A surface that mixes charged, polar and greasy side chains sets a binder two tasks at once: to cover the nonpolar patches, and to supply a partner for each polar group it takes away from water. The mostly helical site considered here, on a DUF4440 domain-containing protein from Gammaproteobacteria, is such a surface.

The target sequence is: MHTSLKKKLVELELYLLKADVRVSVQDLDQLIHDDFLEFGGSGISFGKKEVLKQLPREKCPEFSATAFELRHLSCDVAQLVYRATMKKPGEFITRYSLRSSLWRKSQGRWQMIFHQGTPCEPF

The starting binder, an antibody Fv, is: VH: QVQLVQSGAEVKKPGASVKVSCKASGYTITYRALHWVRQAPGQGLEWMGYIQSLIDLEKYNEKFRGKATMTSDTSASTAYMELSSLRSDDTAVYYCARRNGRTEALDYWGQGTTVTVSS VL: DIVMTQSPSTLSASVGDRVTITCKASQDIGILLAWYQQKPGKAPKLLISDASSLQSGVPSRFSGSGSGTEFTLTISSLQPDDFATYFCQQGKTTSLTFGQGTKLEIK

Structure prediction before any mutation:
Amino acid sequence: MHTSLKKKLVELELYLLKADVRVSVQDLDQLIHDDFLEFGGSGISFGKKEVLKQLPREKCPEFSATAFELRHLSCDVAQLVYRATMKKPGEFITRYSLRSSLWRKSQGRWQMIFHQGTPCEPF
Amino acid sequence: QVQLVQSGAEVKKPGASVKVSCKASGYTITYRALHWVRQAPGQGLEWMGYIQSLIDLEKYNEKFRGKATMTSDTSASTAYMELSSLRSDDTAVYYCARRNGRTEALDYWGQGTTVTVSS
Amino acid sequence: DIVMTQSPSTLSASVGDRVTITCKASQDIGILLAWYQQKPGKAPKLLISDASSLQSGVPSRFSGSGSGTEFTLTISSLQPDDFATYFCQQGKTTSLTFGQGTKLEIK
């Protein structure tokens, strides 16, 4: 069901933003596809290996995510797009971005295979 | 505060089944892996498997595949572990325990449920 | 599976003694090792996580050390409350494994 899938993928997306998840190599490994690719807002690209290495060592930013839309691309692939804010620990500046994630279902579960954040004006 | 409360002791005959419950409070049960661990009389701890329903993961120790079935009811904040086709060597204490995401340790344990299978 | 081997299987000691229990992993687990204490009829209690981090409420006479494949639990001065069975557990893989246990008995 479309509503059920949107609710599920939004919950998974938000789960990946939680501090106690981002420090867990096992949780990240389960949720992120082996072929994962991210284009960061700074213009660098990285994969799953870098995520599993880097995220547990970082202090978790304050995130908000709103205005989710789901695009059902195939039976096994969905795109989630949304607006996000991020405030790094110890900084006053709030960063605004438009976000896109691709989720792939395999072997009965969804994993993130792509993520991109594009810096944008405050909304 | 986090708490896991299990259902009471069960006495069963060979061939029956049993369903043990584990009710969680103080956290969202779907957000952490909930593990099941058994301990036969006088023996050590034996990992049975886990369920983490938000990410649709279940994993069983191969020894218990086909014997144990783990499920959860998120609206009731309760996990279940069912043992089928009980035999006398299934007599044990069964624990549920929560995995800590940062350390991967089992930081909170249920009090245990004794299942006795007697012929 | 990662095999966890504890030694000794049984340890006899007196109140006031310093004891050390060892746990060896069959492959590198970094610091993802936990220690549990279990008394008869009770659930295991987490004592130490991350090989050396003492859980809240656990007496400071307990300490843990090690990384990679070899780990130790040390009790610096045994108290009557410390006679119990101790287990190590690796958390490197999603398939958790425990050591076989060490029963600490009064001499």
């Amino acid at each position: 069901m479309h509503t059920s899938l949107k609710k599920k993928l939004v919950e998974l997306e938000l789960y990946l933003l939680k501090a106690d998840v981002r420090v867990s190599v096992q949780d990240l490994d389960q949720l992120i596809h082996d072929d994962f690719l991210e284009f960061g807002g700074s213009g660098i690209s990285f994969g799953k290996k870098e995520v599993l290495k880097q995220l547990p060592r970082e202090k978790c930013p304050e995130f908000s995510a709103t205005a989710f839309e789901l695009r059902h691309l195939s039976c096994d692939v969905a795109q989630l797009v949304y607006r996000a804010t991020m405030k790094k620990p110890g900084e006053f500046i709030t960063r605004y971005s438009l976000r896109s994630s691709l989720w792939r279902k395999s072997q009965g579960r969804w994993q993130m295979i792509f993520h991109q954040g594009t810096p944008c004006e405050p909304f | 505060q986090v708490q896991l409360v299990q259902s009471g002791a069960e006495v069963k005959k060979p061939g029956a089944s049993v369903k043990v419950s584990c009710k969680a409070s103080g956290y969202t049960i779907t957000y952490r892996a909930l593990h099941w661990v058994r301990q036969a009389p006088g023996q050590g701890l034996e990992w049975m498997g886990y369920i983490q329903s938000l990410i649709d993961l279940e994993k069983y120790n191969e020894k218990f595949r086909g014997k144990a079935t783990m499920t959860s009811d998120t609206s009731a904040s309760t996990a279940y572990m069912e043992l089928s086709s009980l035999r006398s060597d299934d007599t044990a204490v069964y624990y549920c325990a929560r995995r800590n995401g940062r350390t991967e340790a089992l930081d909170y344990w249920g009090q245990g449920t004794t299942v006795t299978v007697s012929s | 599976d990662i095999v966890m081997t504890q030694s000794p299987s049984t340890l006899s000691a007196s109140v006031g003694d310093r004891v050390t229990i060892t746990c060896k992993a069959s492959q590198d687990i970094g610091i993802l090792l936990a220690w549990y204490q279990q008394k008869p009829g009770k659930a295991p209690k987490l004592l130490i996580s991350d090989a050396s981090s003492l859980q809240s409420g656990v007496p400071s006479r307990f300490s843990g050390s090690g990384s990679g494949t070899e780990f130790t639990l040390t009790i610096s001065s045994l108290q009557p409350d410390d006679f119990a069975t101790y287990f190590c557990q690796q958390g490197k893989t999603t398939s958790l494994t425990f050591g076989q246990g060490t029963k600490l008995e009064i001499k």

Numbering runs sequentially along each chain. Binder residues are labelled heavy or light, and unlabelled residues belong to the target. All structures and binding effects here are computed predictions, not measurements. Each round is compared with the parent, the best design up to that point.

Round 1 makes heavy Y31W + E104T. Heavy Tyr31 hydrogen-bonds to Glu11, lies against Glu11, Tyr15 and Lys18, and makes a backbone hydrogen bond to Tyr15. Heavy Glu104 bonds to Ser24 and rests on Gln26. The variant is predicted to lose much of its affinity. No reliable bound arrangement emerges, so the cause is uncertain, though both swaps alter hydrogen-bonding side chains.

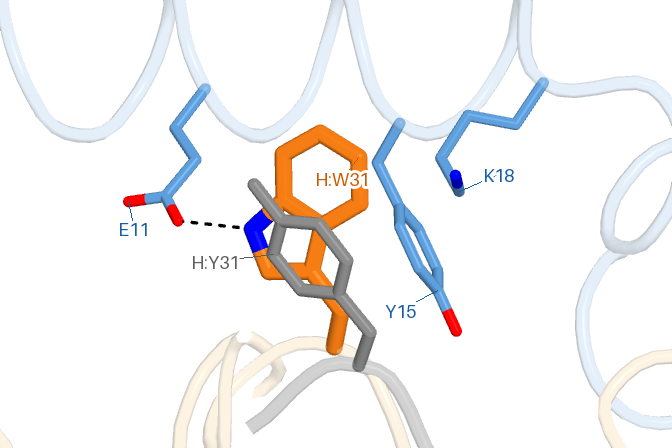
Heavy Y31W beside Glu11, Tyr15 and Lys18, with the old side chain gray, the new one orange and target residues blue. In every panel, a dashed line is a polar contact in that particular model; the discussion ignores those that don't recur across predictions.

Round 2 tries heavy Y31E + R102Y, replacing the same tyrosine and an arginine that leans on Val23. With these engineered in, the target is expected to find the binder a far looser partner. The complex cannot be modelled with confidence. A carboxylate near Glu11 may be repelled, but the two swaps cannot be judged separately.

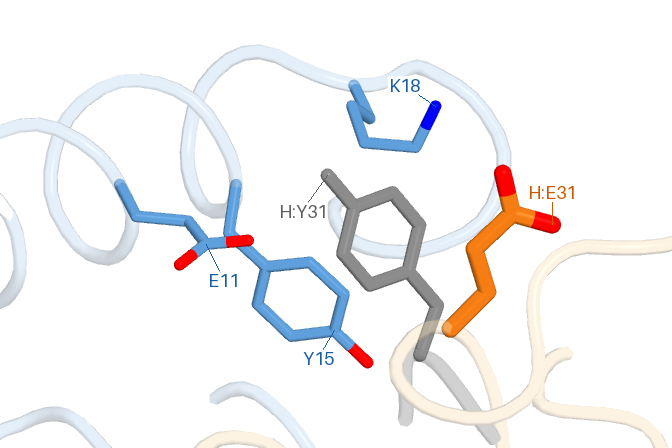
Heavy Y31E, laid onto the parent's pose, with Glu11, Tyr15 and Lys18.

Round 3 is the single swap heavy L54I. The leucine sits against Glu11, Leu12 and Tyr15, with a backbone hydrogen bond to Lys8. Introducing isoleucine increases the predicted affinity. It keeps these contacts except that with Leu12, while heavy Gln52 gains a hydrogen bond to Asp27. Branching closer to the backbone may settle the loop more favorably. The swap is carried forward.

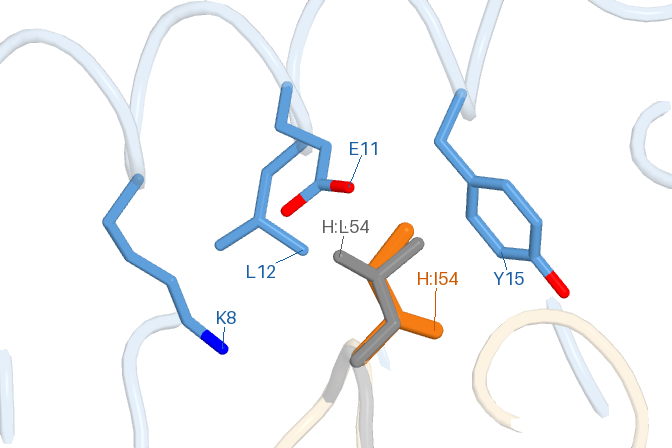
Heavy L54I with Lys8, Glu11, Leu12 and Tyr15.

Round 4 combines heavy D56Q + light K92R. The aspartate forms a salt bridge with Lys8, and the lysine only grazes Gln26. Carrying both swaps, the binder is predicted to attach much less firmly. No dependable pose results. Neutralizing the partner of Lys8 is a plausible cause, though the light swap may contribute.

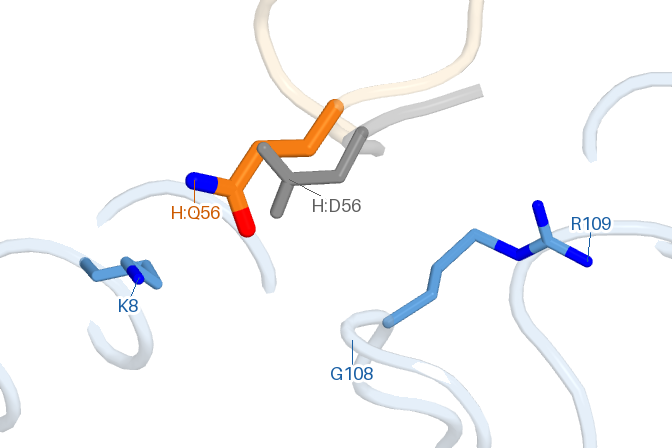
Heavy D56Q with Lys8, Gly108 and Arg109.

Round 5 makes heavy Q52F + light K92Y. Heavy Gln52 hydrogen-bonds to Tyr15 and Asp27, while light Lys92 lies at the fringe of Gln26. The computed call is far worse. The binder's placement is uncertain, but phenylalanine cannot replace the amide's hydrogen bonds, which may explain part of the loss.

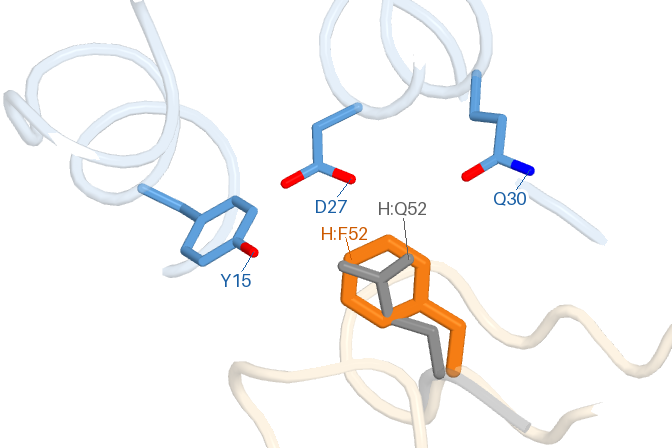
Heavy Q52F with Tyr15, Asp27 and Gln30.

Round 6 tries heavy G101K + light T94S. The glycine offers only a backbone hydrogen bond to Ser24, and the threonine rests on Gln26. This variant is predicted to gain affinity. Heavy Lys101 keeps the backbone bond, lies along Asp20 and Ser24, hydrogen-bonds to Tyr15 and forms a salt bridge with Asp27. Light Ser94 bonds to Gln30. A long, positive side chain seems well suited to this acidic patch, although this round alone cannot divide the credit. Both swaps join the parent.

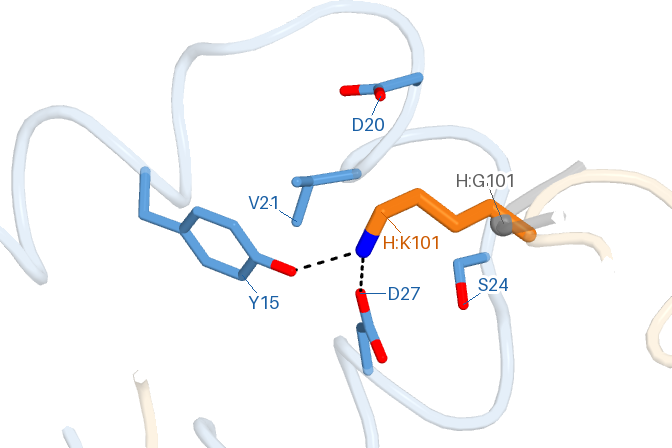
Heavy G101K with Tyr15, Asp20, Val21, Ser24 and Asp27.

Round 7 pairs heavy R32Y + light L32Y. Heavy Arg32, salt-bridged to Asp27 at the start, has no lasting contact in this parent, and light Leu32 just brushes Val25. With both tyrosines in place, the target is expected to find a far tighter partner. Yet heavy Tyr32 only skims Asp20, and light Tyr32 skims Val25, so the contacts do not explain the gain. Removing an idle positive charge may help now that heavy Lys101 serves Asp27. Both swaps are kept.

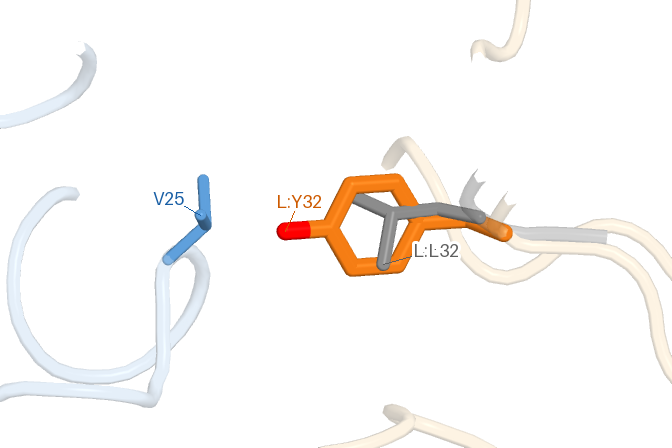
Light L32Y beside Val25.

Round 8 makes light Y32N, replacing the ring at the edge of Val25. Introducing asparagine leaves predicted affinity about unchanged, and the parent stands. The new residue makes no lasting contact, heavy Ile55 gains contact with Asp27, and heavy Glu104 loses its bonds to Ser24 and the Val25 backbone. The light-chain ring appears dispensable, which hints, without proving it, that heavy R32Y matters more in round 7.

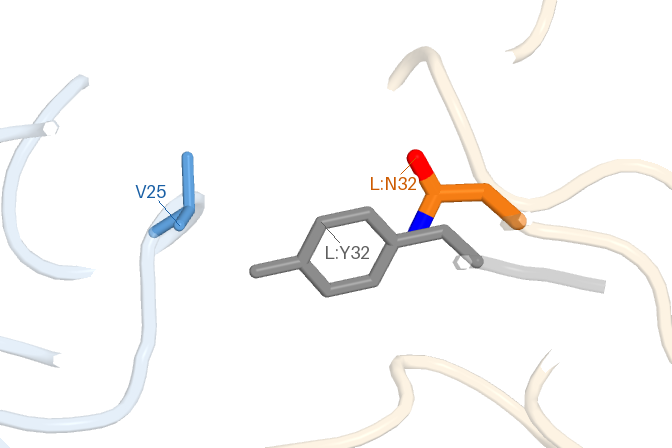
Light Y32N beside Val25.

Round 9 tries heavy Y50R + S53T, where the old residues make glancing contact with Gln30 and Lys8 respectively. Carrying these, the binder is expected to attach far less firmly. Heavy Arg50 hydrogen-bonds to Gln26, and heavy Thr53 has no stable contact. Nearby, heavy Arg99 gives up its packing against Gln26 and bonds to Ser24, while heavy Glu104 trades its Ser24 and Val25 bonds for a new one to Gln26. The added arginine may disturb this polar network, though neither swap is tested alone.

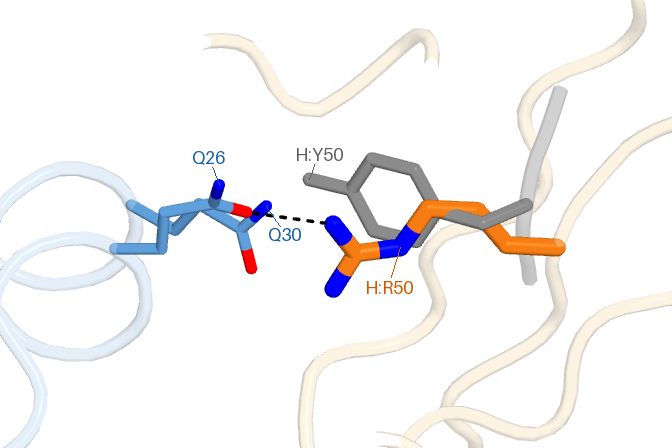
Heavy Y50R with Gln26 and Gln30.

Round 10 combines heavy E104Y + light K92Y. The glutamate bonds to Ser24 and the backbone of Val25 and Gln26, and rests against Gln26. The lysine now makes a backbone hydrogen bond to Gln26. The predicted verdict is much worse. Heavy Tyr104 retains only the Val25 bond and the Gln26 packing, and light Tyr92 hardly reaches Gln26. A carboxylate probably suits the backbone amides at this helix start better than a phenol does, but either swap could be responsible.

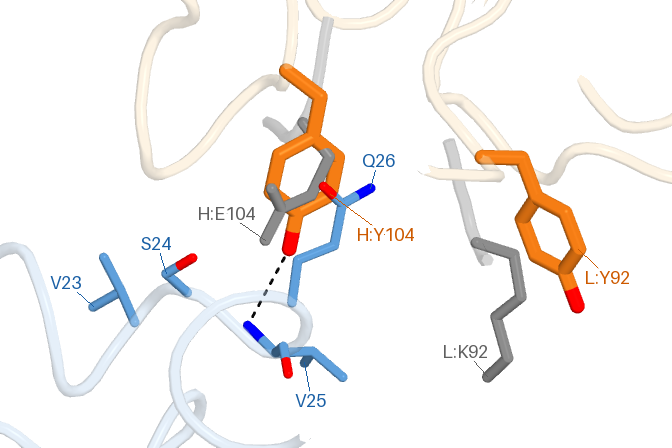
Heavy E104Y + light K92Y with Val23, Ser24, Val25 and Gln26.

Round 11 makes heavy Y50E + L57F. The tyrosine brushes Gln30, and the leucine sits against it. The variant is predicted to keep roughly the parent's affinity and is not carried forward. Heavy Glu50 grazes Gln26 and Gln30, while heavy Phe57 covers Gln30 and Arg109. Gains and losses may cancel: heavy Tyr31 acquires a bond to Asp20, for example, while light Lys92 loses its bond to Gln26.

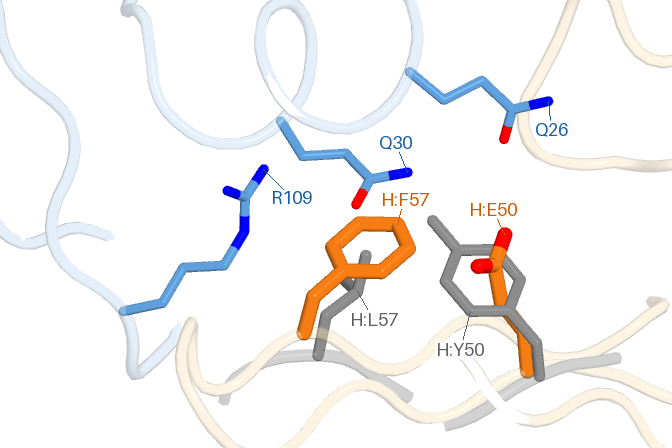
Heavy Y50E + L57F with Gln26, Gln30 and Arg109.

Round 12 is heavy K101G alone. The lysine side chain runs past Asp20, Val21 and Ser24 and bonds to Tyr15 and Asp27. With glycine there, the target is predicted to find a much looser partner. Only the backbone bond to Ser24 survives at this position, and light Lys92 loses its bond to Gln26. Because the swap is isolated, it shows that the lysine matters in this parent, probably through both reach and charge.

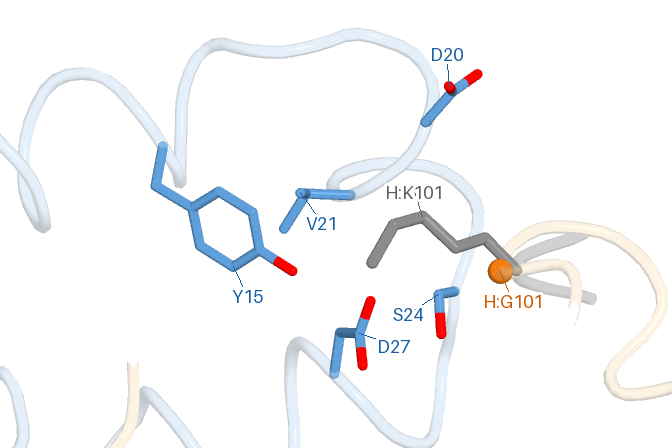
Heavy K101G with Tyr15, Asp20, Val21, Ser24 and Asp27.

Round 13 tries heavy D56P + K101V, replacing the salt-bridge partners of Lys8 and Asp27. Introducing the pair sharply decreases predicted affinity. No trustworthy complex is obtained. Neither new residue can form an ion pair, a likely cost, and proline may also distort its loop.

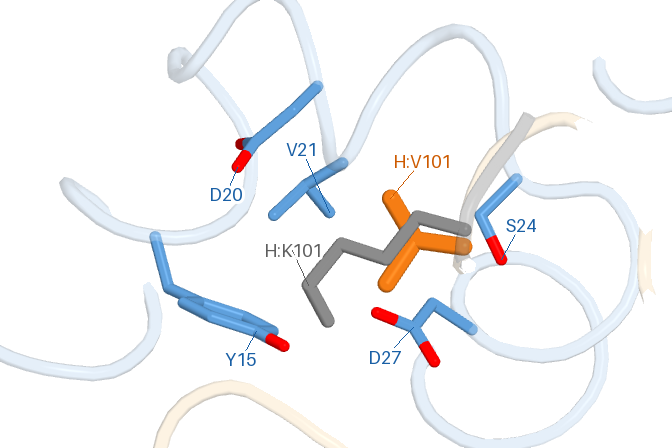
Heavy K101V, laid onto the parent's pose, with Tyr15, Asp20, Val21, Ser24 and Asp27.

Round 14 makes heavy R99S + R102V. Heavy Arg99 lies against Gln26 and pairs with Asp27, while heavy Arg102 leans on Val23. Carrying both swaps, the binder is modelled to attach far less firmly. Heavy Val102 still meets Val23, but heavy Ser99 holds no contact, and heavy Glu104 loses its bonds to Ser24, Val25 and Gln26. The loss of heavy Arg99 is the likelier cause, though it is not isolated.

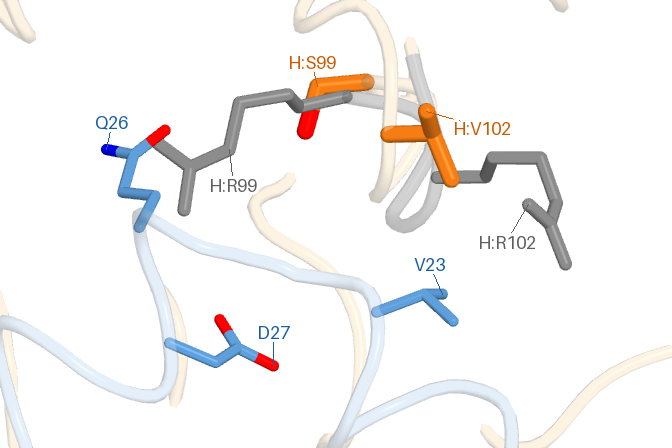
Heavy R99S + R102V with Val23, Gln26 and Asp27.

The best design overall is that of round 7, carrying heavy R32Y + L54I + G101K and light L32Y + T94S. It is predicted to bind far better than the start, with a confidently modelled interface.

Its sequence is: VH: QVQLVQSGAEVKKPGASVKVSCKASGYTITYYALHWVRQAPGQGLEWMGYIQSIIDLEKYNEKFRGKATMTSDTSASTAYMELSSLRSDDTAVYYCARRNKRTEALDYWGQGTTVTVSS VL: DIVMTQSPSTLSASVGDRVTITCKASQDIGIYLAWYQQKPGKAPKLLISDASSLQSGVPSRFSGSGSGTEFTLTISSLQPDDFATYFCQQGKTSSLTFGQGTKLEIK

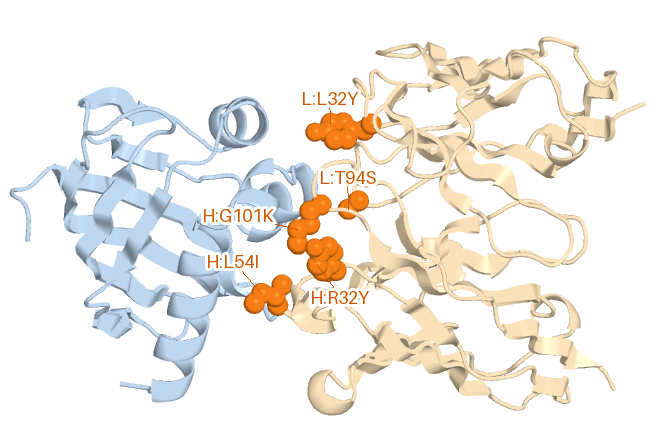
The whole final complex, with the target pale blue, the binder pale orange and side chains that differ from the start as orange spheres.

The predictions favor a binder that surrounds Asp27 with complementary groups: a long, positive lysine at heavy 101, an arginine at heavy 99 and a hydrogen-bonding amide at heavy 52. They favor carboxylates at heavy 56, facing Lys8, and at heavy 104, facing Ser24 and the backbone just beyond it. Packing comes from heavy Tyr31 on Tyr15, heavy Ile54 on Glu11, Leu12 and Tyr15, and heavy Ile55 and Leu57 around Gln30. Light residues 91, 92 and 94 hold Gln26 through backbone hydrogen bonds. Tyrosine at heavy 32 accompanies a large predicted gain despite scant contact, while light 32 and heavy 57 appear to allow some variation.

The clearest thing to avoid is removing the side chain of heavy Lys101. On the less direct evidence of paired swaps, the predictions also disfavor stripping the other charged partners, replacing heavy Tyr31 with tryptophan or glutamate, putting aromatic rings at heavy 52 or 104, and adding an arginine at heavy 50 beside Gln26.